Minibinder variants against serine/threonine-protein kinase B from Weeksellaceae

Target sequence, possibly a single domain of the kinase: MIIYCENDNEIFIPYDNLSGVLIENLELHRAKLENMNLTNTSFFKSNLRGAFLFNSNLINSNLSFTKLITTDLRDALLLNANLSKSVASYCDFSHAKLQGANLEGAQIDFANFTNANLSGTNMLCIDIKNAIFKDTIYNTETIWPKDFEPSVNGCILL

Starting binder, 65 residues: QLSRMQKHFENILKSLGMPDVKFSKIPDDEFDEESVNKEIDKAVEEGILTKEQGEQAKKIFKMYA

The two are predicted to dock like this:
Amino acid sequence: MIIYCENDNEIFIPYDNLSGVLIENLELHRAKLENMNLTNTSFFKSNLRGAFLFNSNLINSNLSFTKLITTDLRDALLLNANLSKSVASYCDFSHAKLQGANLEGAQIDFANFTNANLSGTNMLCIDIKNAIFKDTIYNTETIWPKDFEPSVNGCILL
Amino acid sequence: QLSRMQKHFENILKSLGMPDVKFSKIPDDEFDEESVNKEIDKAVEEGILTKEQGEQAKKIFKMYA
């Protein structure tokens, strides 16, 4: 199949679909990956800056060490996804399902978690400053950085 | 007809609490740093954006583009 990008780039992947596929260390800037089954897919070290991933199923995906700057992940299913050490500044996670996801070491400055679900999520990110947590769900299993108070920042305890 | 990139950029600015600035009159093949910065400067001159909001929007587009 071909991955199309909003910068006229095309990336050939020698598979019929991307679920469970290794698409690692690729230039996927502005890739059109919305509304897709990306379960168990590995994007390890890929550049997804400005990519469109809204409404995609990314359950159990590997997004570790990715560039996710300005990436559109609205309404994505990210249950148990690995986002560790990603650069997700200005990433839009609004309405995303992040239960059990790992953001350890991720940079999330100015990321938008409005109406996202962070229950059981590892939020030991490097920089949480200026991230948006309006109506963001968490529970007692969510792991927060030291000195961050989710309830003061607009999160709602389940 | 709004391009996907125009809508995406407008959504990023909106999520940061900026006034609703529309770039829909920029043709898709002209949606670049020069044209976007020109519309941002216009919004600052018209009082829609503060000077600080205008500079932040330009920085974000540079990271976005």

The site lay across target loops, with a charged patch (E6, R30, K32, E34), a stretch around F52, T70 and D72, and the aromatic rings of Y90 and F110. The starting binder met it with R4, M5, H8, I12 and L16 on helix 1, I60, M63 and Y64 on helix 3, and the terminal A65. All structures were computed, so every binding effect below is a prediction, not a measurement. Each variant was made from and compared with the reference, the best design up to that point.

1. S15R/Q56F changed binder S15 on helix 1, which grazed target N112 and I132, and Q56 on helix 3, which grazed target F110. With both in place, the target was predicted to be engaged far worse than by the reference, and no reliable pose emerged. The larger side chains may have crowded the edge of the site, though neither could be blamed alone.

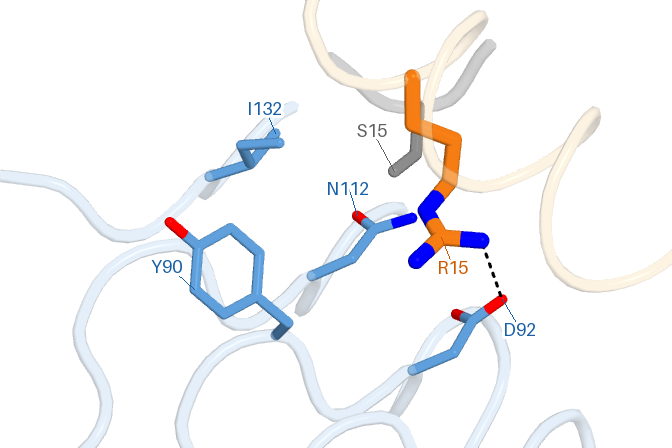
Binder S15R with target Y90, D92, N112 and I132, showing the old side chain in gray, the new one in orange and target residues in blue. The close-ups each come from a single predicted structure, whose polar contacts are dashed; only those that persist from model to model count as bonds in the text.

2. S15L/I60V put leucine in place of the serine beside target N112 and I132, and shortened the helix 3 isoleucine that rested on target Y90. The pair was predicted to reduce affinity relative to the reference. The binder could not be placed with confidence, leaving both extra bulk at 15 and lost packing at 60 as possible causes.

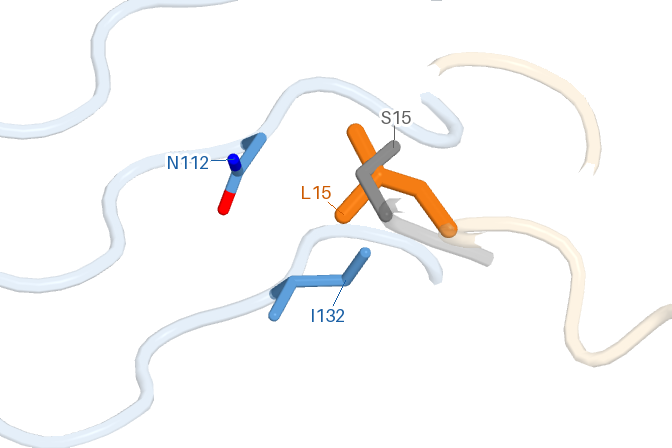
Binder S15L beside target N112 and I132.

3. H8Y/M63V altered both contact helices. Binder H8 lay against target G50, F52 and D72 and hydrogen-bonded to the T70 backbone, while binder M63 touched target Y90 and made a backbone hydrogen bond to R49. In this variant the modeled interaction was preserved, and the reference stayed. Binder Y8 touched target F52, T71, D72, R74 and D92 and bonded to the backbones of T70, T71 and D72. Binder V63 kept the methionine's contacts and added target I69. The wider footprint brought no evident benefit.

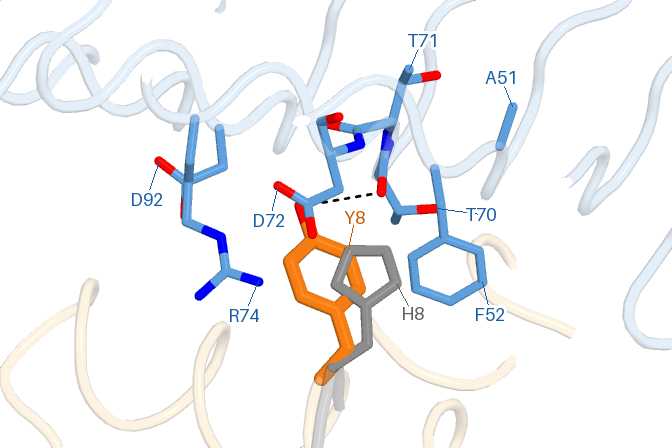
Binder H8Y among target A51, F52, T70, T71, D72, R74 and D92.

4. H8Y alone replaced the histidine that sat against target G50, F52 and D72 and bonded to T70. With it in place, the target was predicted to be engaged about as well as by the reference, which was retained. The tyrosine repeated its contacts from variant 3, and binder Y64 reached target G50. The new hydrogen bonds may only have repaid the cost of stripping water from polar groups. By comparison, M63V also appeared close to neutral.

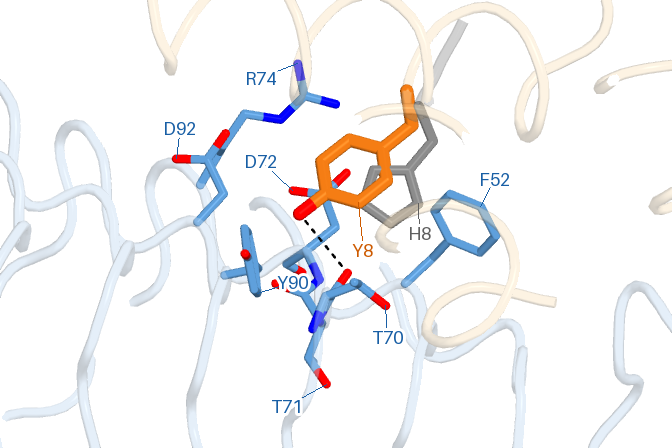
Binder H8Y with target F52, T70, T71, D72, R74, Y90 and D92.

5. H8S/M63E removed the histidine ring from target G50, F52 and D72 and substituted an acid for the methionine on target Y90. It was predicted to reduce affinity sharply, and gave no dependable pose. Serine was probably too short to replace the ring, and glutamate may have been costly to bury beside an aromatic residue, but the effects were not separated.

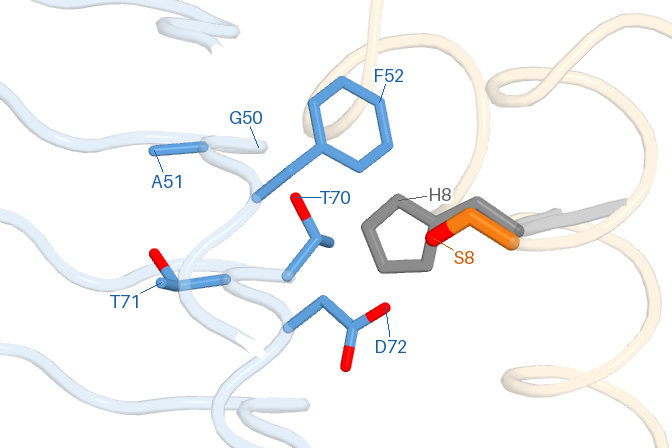
Binder H8S with target G50, A51, F52, T70, T71 and D72.

6. Q56V/Y64R changed helix 3, where Q56 brushed target F110 and Y64 leaned on target T70. In this variant the predicted interaction was weakened, and the binder's placement was uncertain. An arginine at 64 could have been repelled by target R30 and R49, although valine, a poorer helix former than glutamine, may also have contributed.

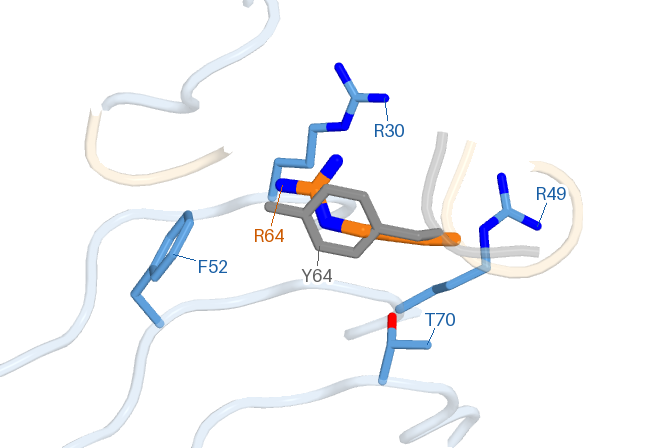
Binder Y64R near target R30, R49, F52 and T70.

7. S15A/I60V trimmed the serine that skimmed target N112 and I132 and the isoleucine against target Y90. With these mutations, the target was predicted to be engaged better than by the reference, and both were carried forward. Binder A15 settled against target N112, while V60 kept the contact with target Y90. Variant 2 differed only in having leucine at 15, so alanine was preferred to leucine, probably because space was limited. How the gain over the start divided between S15A and I60V remained unknown.

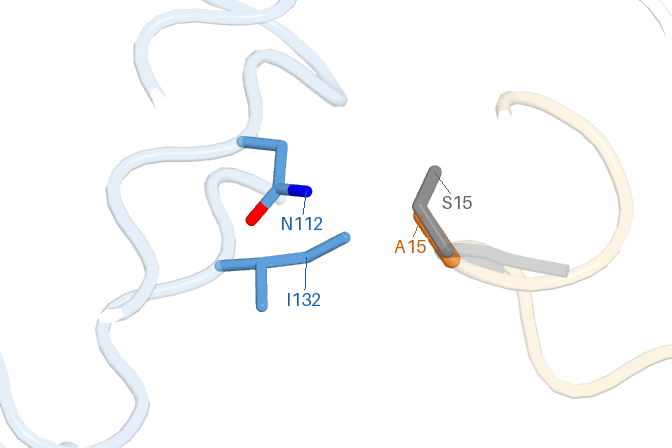
Binder S15A beside target N112 and I132.

8. M63G deleted a side chain that now lay against target I69 and Y90, at a position with a backbone hydrogen bond to target R49. It was predicted to preserve affinity, and the reference kept its methionine. The backbone bond survived without the packing. Binder I12 reached target Y90, and binder Y64 gained contact with target G50 and a backbone bond to H29. Either these adjustments compensated or the methionine side chain had contributed little.

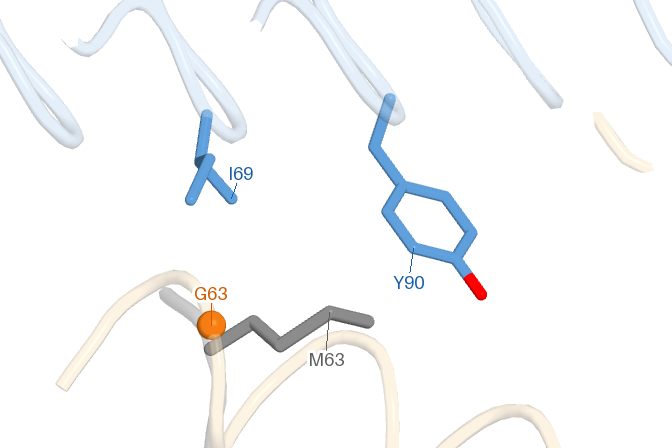
Binder M63G with target I69 and Y90.

9. Q56D/M63Y replaced the glutamine at the fringe of target Y90 and F110 and the methionine on target I69 and Y90. In this variant the computed interaction was weakened. Binder Y63 kept the same packing partners and the backbone bond to target R49, whereas D56 had no lasting contact. The short aspartate may have lost reach or destabilized helix 3, but a cost from the bulkier tyrosine could not be excluded.

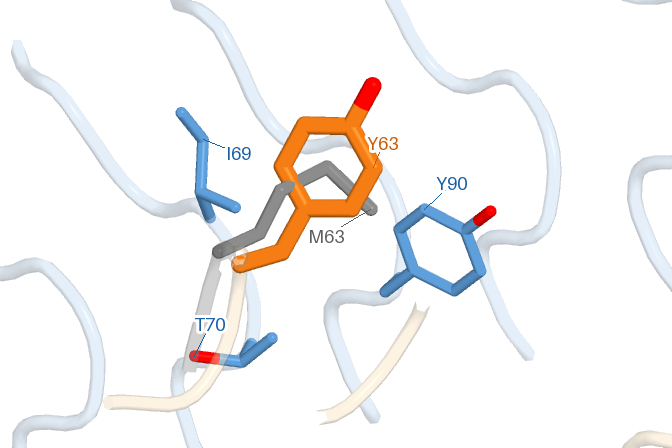
Binder M63Y with target I69, T70 and Y90.

10. Y64D exchanged the ring resting on target T70 for a small acid at the end of helix 3. With it in place, predicted engagement was better, and the variant became the reference. Binder D64 still touched target T70, now also hydrogen-bonded to it, and formed a salt bridge with R30 and a backbone bond to H29. Binder A65 gained a backbone bond to target R49. A carboxylate probably suited this arginine-flanked spot better than a neutral ring, consistent with the setback when variant 6 put a positive charge there.

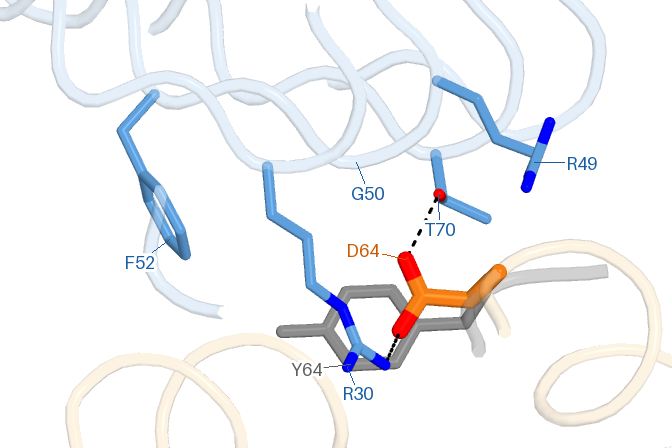
Binder Y64D among target R30, R49, G50, F52 and T70.

11. R4P/D64Y removed the helix 1 arginine, which formed salt bridges with target E6 and E34 and touched F52, and the aspartate paired with target R30 and T70. The combination was predicted to reduce affinity. Binder P4 touched only target F52. Binder Y64 lost the salt bridge and the hydrogen bond to target T70, and the backbone bonds of binder residues 64 and 65 shifted to target R30. Undoing Y64D could by itself have explained the decline, so the cost of proline was unclear.

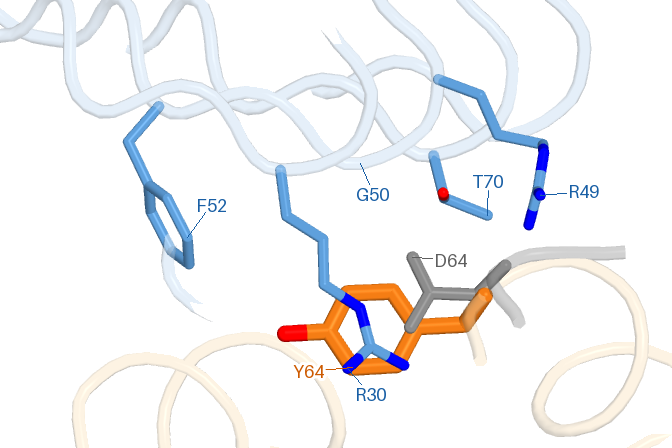
Binder D64Y among target R30, R49, G50, F52 and T70.

12. Q56E/F61I changed marginal contacts on helix 3, those of Q56 with target Y90 and F110 and of F61 with target R30. The modeled interaction was preserved, and neither mutation was kept. Binder E56 lay against both target rings and hydrogen-bonded to Y90, while I61 made no persistent contact. Binder R4 gained target K32, and binder H8 gained target G50 but lost D72 and its bond to T70. Gains and losses may have canceled.

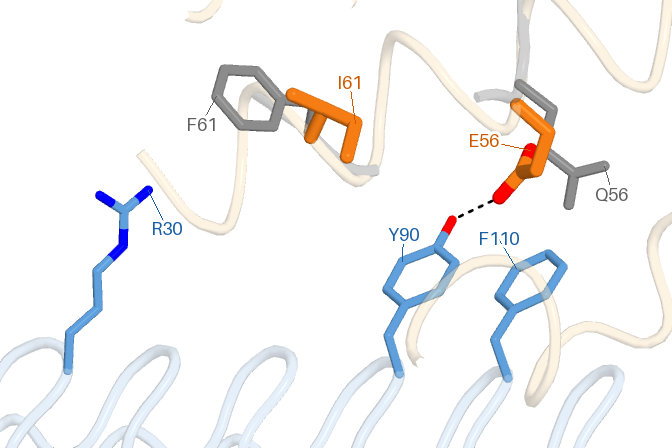
Binder Q56E/F61I with target R30, Y90 and F110.

13. K59V/V60N altered the helix 3 surface facing target Y90, which K59 brushed and V60 pressed against. With this pair in place, the target was predicted to be engaged far worse, and no trustworthy pose was found. Polar asparagine probably suited the aromatic ring less than valine or isoleucine did. Both new residues are also modest helix formers, and neither mutation was tested alone.

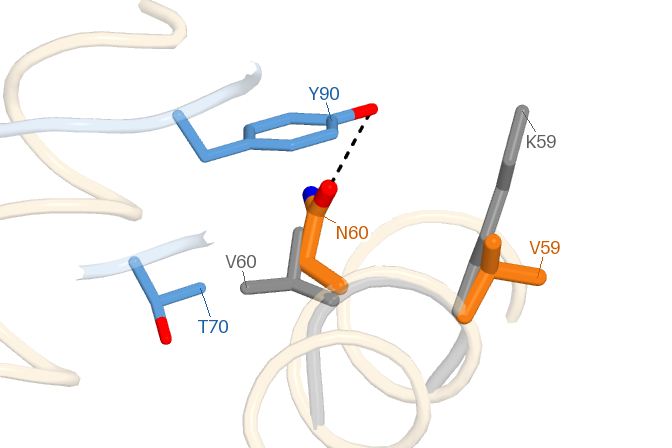
Binder K59V/V60N with target T70 and Y90.

14. R4K/F61R replaced the arginine bridging target E6 and E34 and the phenylalanine that grazed target R30. Compared with the reference, it was predicted to reduce affinity greatly. Binder K4 retained the salt bridges and the contact with target F52, while R61 brought a positive charge close to target R30. That repulsion was a plausible cause, although lysine may also have been a poorer substitute than its contacts suggested.

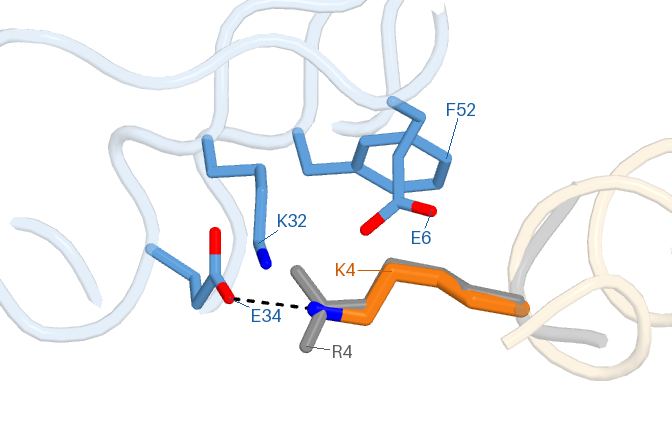
Binder R4K with target E6, K32, E34 and F52.

15. R4F, on its own, removed the charge that paired with target E6 and E34 beside F52 and K32. In this variant the predicted interaction was severely weakened. Binder F4 touched target E6 and F52 without salt bridges. Binder H8 lost target T70 and D72, and L16 lost target F110, though A15 gained a backbone bond to target N112. The proline variant also lacked the bridges yet suffered less, so the bulky ring may have added to the damage by displacing helix 1.

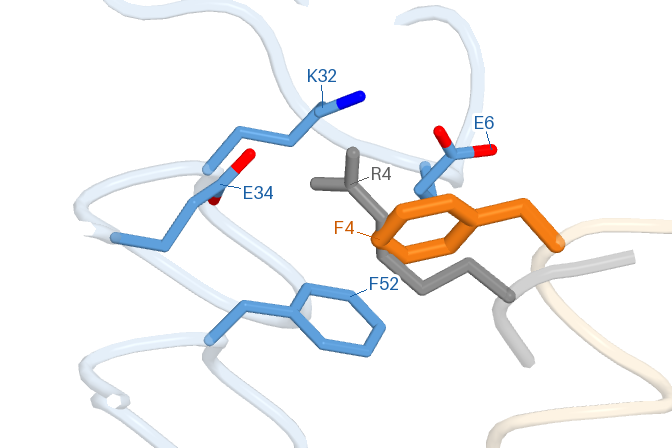
Binder R4F with target E6, K32, E34 and F52.

16. M5P/M63L replaced the helix 1 methionine on target E6 and R30 and the helix 3 methionine on target I69 and Y90. With both in place, the target was predicted to be engaged better, and the variant became the reference. Binder P5 and L63 kept the same partners, including the backbone bond from 63 to target R49, so the contacts did not explain the gain. Proline near a helix start and the less flexible leucine might each have lowered the cost of ordering the binder.

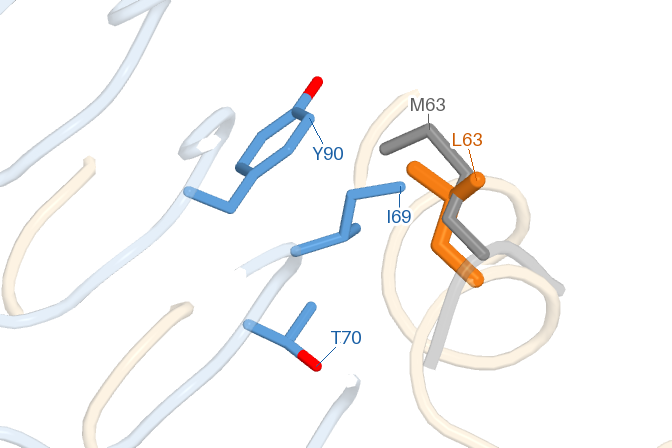
Binder M63L with target I69, T70 and Y90.

17. K22D/K59E reversed the charges of loop residue K22, which had no stable target contact, and K59 on helix 3, which skimmed target Y90. The pair was predicted to enhance affinity and was kept. Neither acid held a contact with the target, but binder Q56 gained a hydrogen bond to target Y90. The benefit may have been indirect, through overall charge or the positioning of helix 3, and could not be assigned to either mutation.

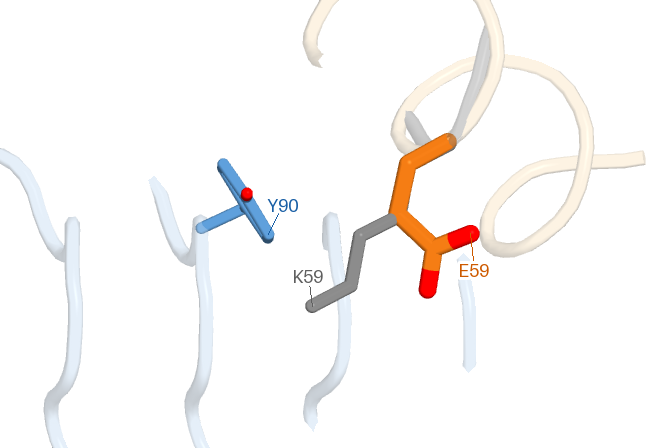
Binder K59E beside target Y90.

The best design overall was variant 17, which carried M5P/S15A/K22D/K59E/I60V/M63L/Y64D. It was predicted to bind far better than the start, with a confidently modeled interface.

Its sequence: QLSRPQKHFENILKALGMPDVDFSKIPDDEFDEESVNKEIDKAVEEGILTKEQGEQAKEVFKLDA

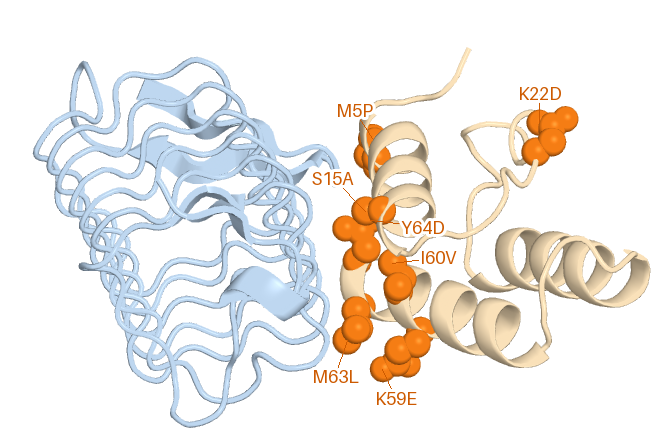
The whole final complex, with the target in pale blue, the binder in pale orange and side chains that differ from the start as orange spheres.

The predictions favored a binder that complemented the target's charged patch, with arginine at binder position 4 facing target E6 and E34, and aspartate at 64 facing target R30 and T70. Y64D was the only mutation to give a predicted gain on its own. At binder position 8, histidine and tyrosine served about equally, each offering a ring to target F52 and a hydrogen bond to the T70 backbone.

Around target Y90 and F110, the favored design presented nonpolar I12, L16 and V60, with Q56 as a hydrogen-bonding partner, although positions 12 and 16 were never varied. A small residue suited binder position 15 beside target N112. Position 63 kept its backbone bond to target R49 with several side chains and tolerated even glycine. Proline at 5 with leucine at 63, and acids at 22 and 59, were favored only as tested pairs.

The clearest thing to avoid in these models was phenylalanine at binder position 4. On the weaker evidence of paired mutations, the predictions also disfavored bulk at 15, positive charge at 61 or 64 near target R30, asparagine at 60, and serine at 8 combined with glutamate at 63.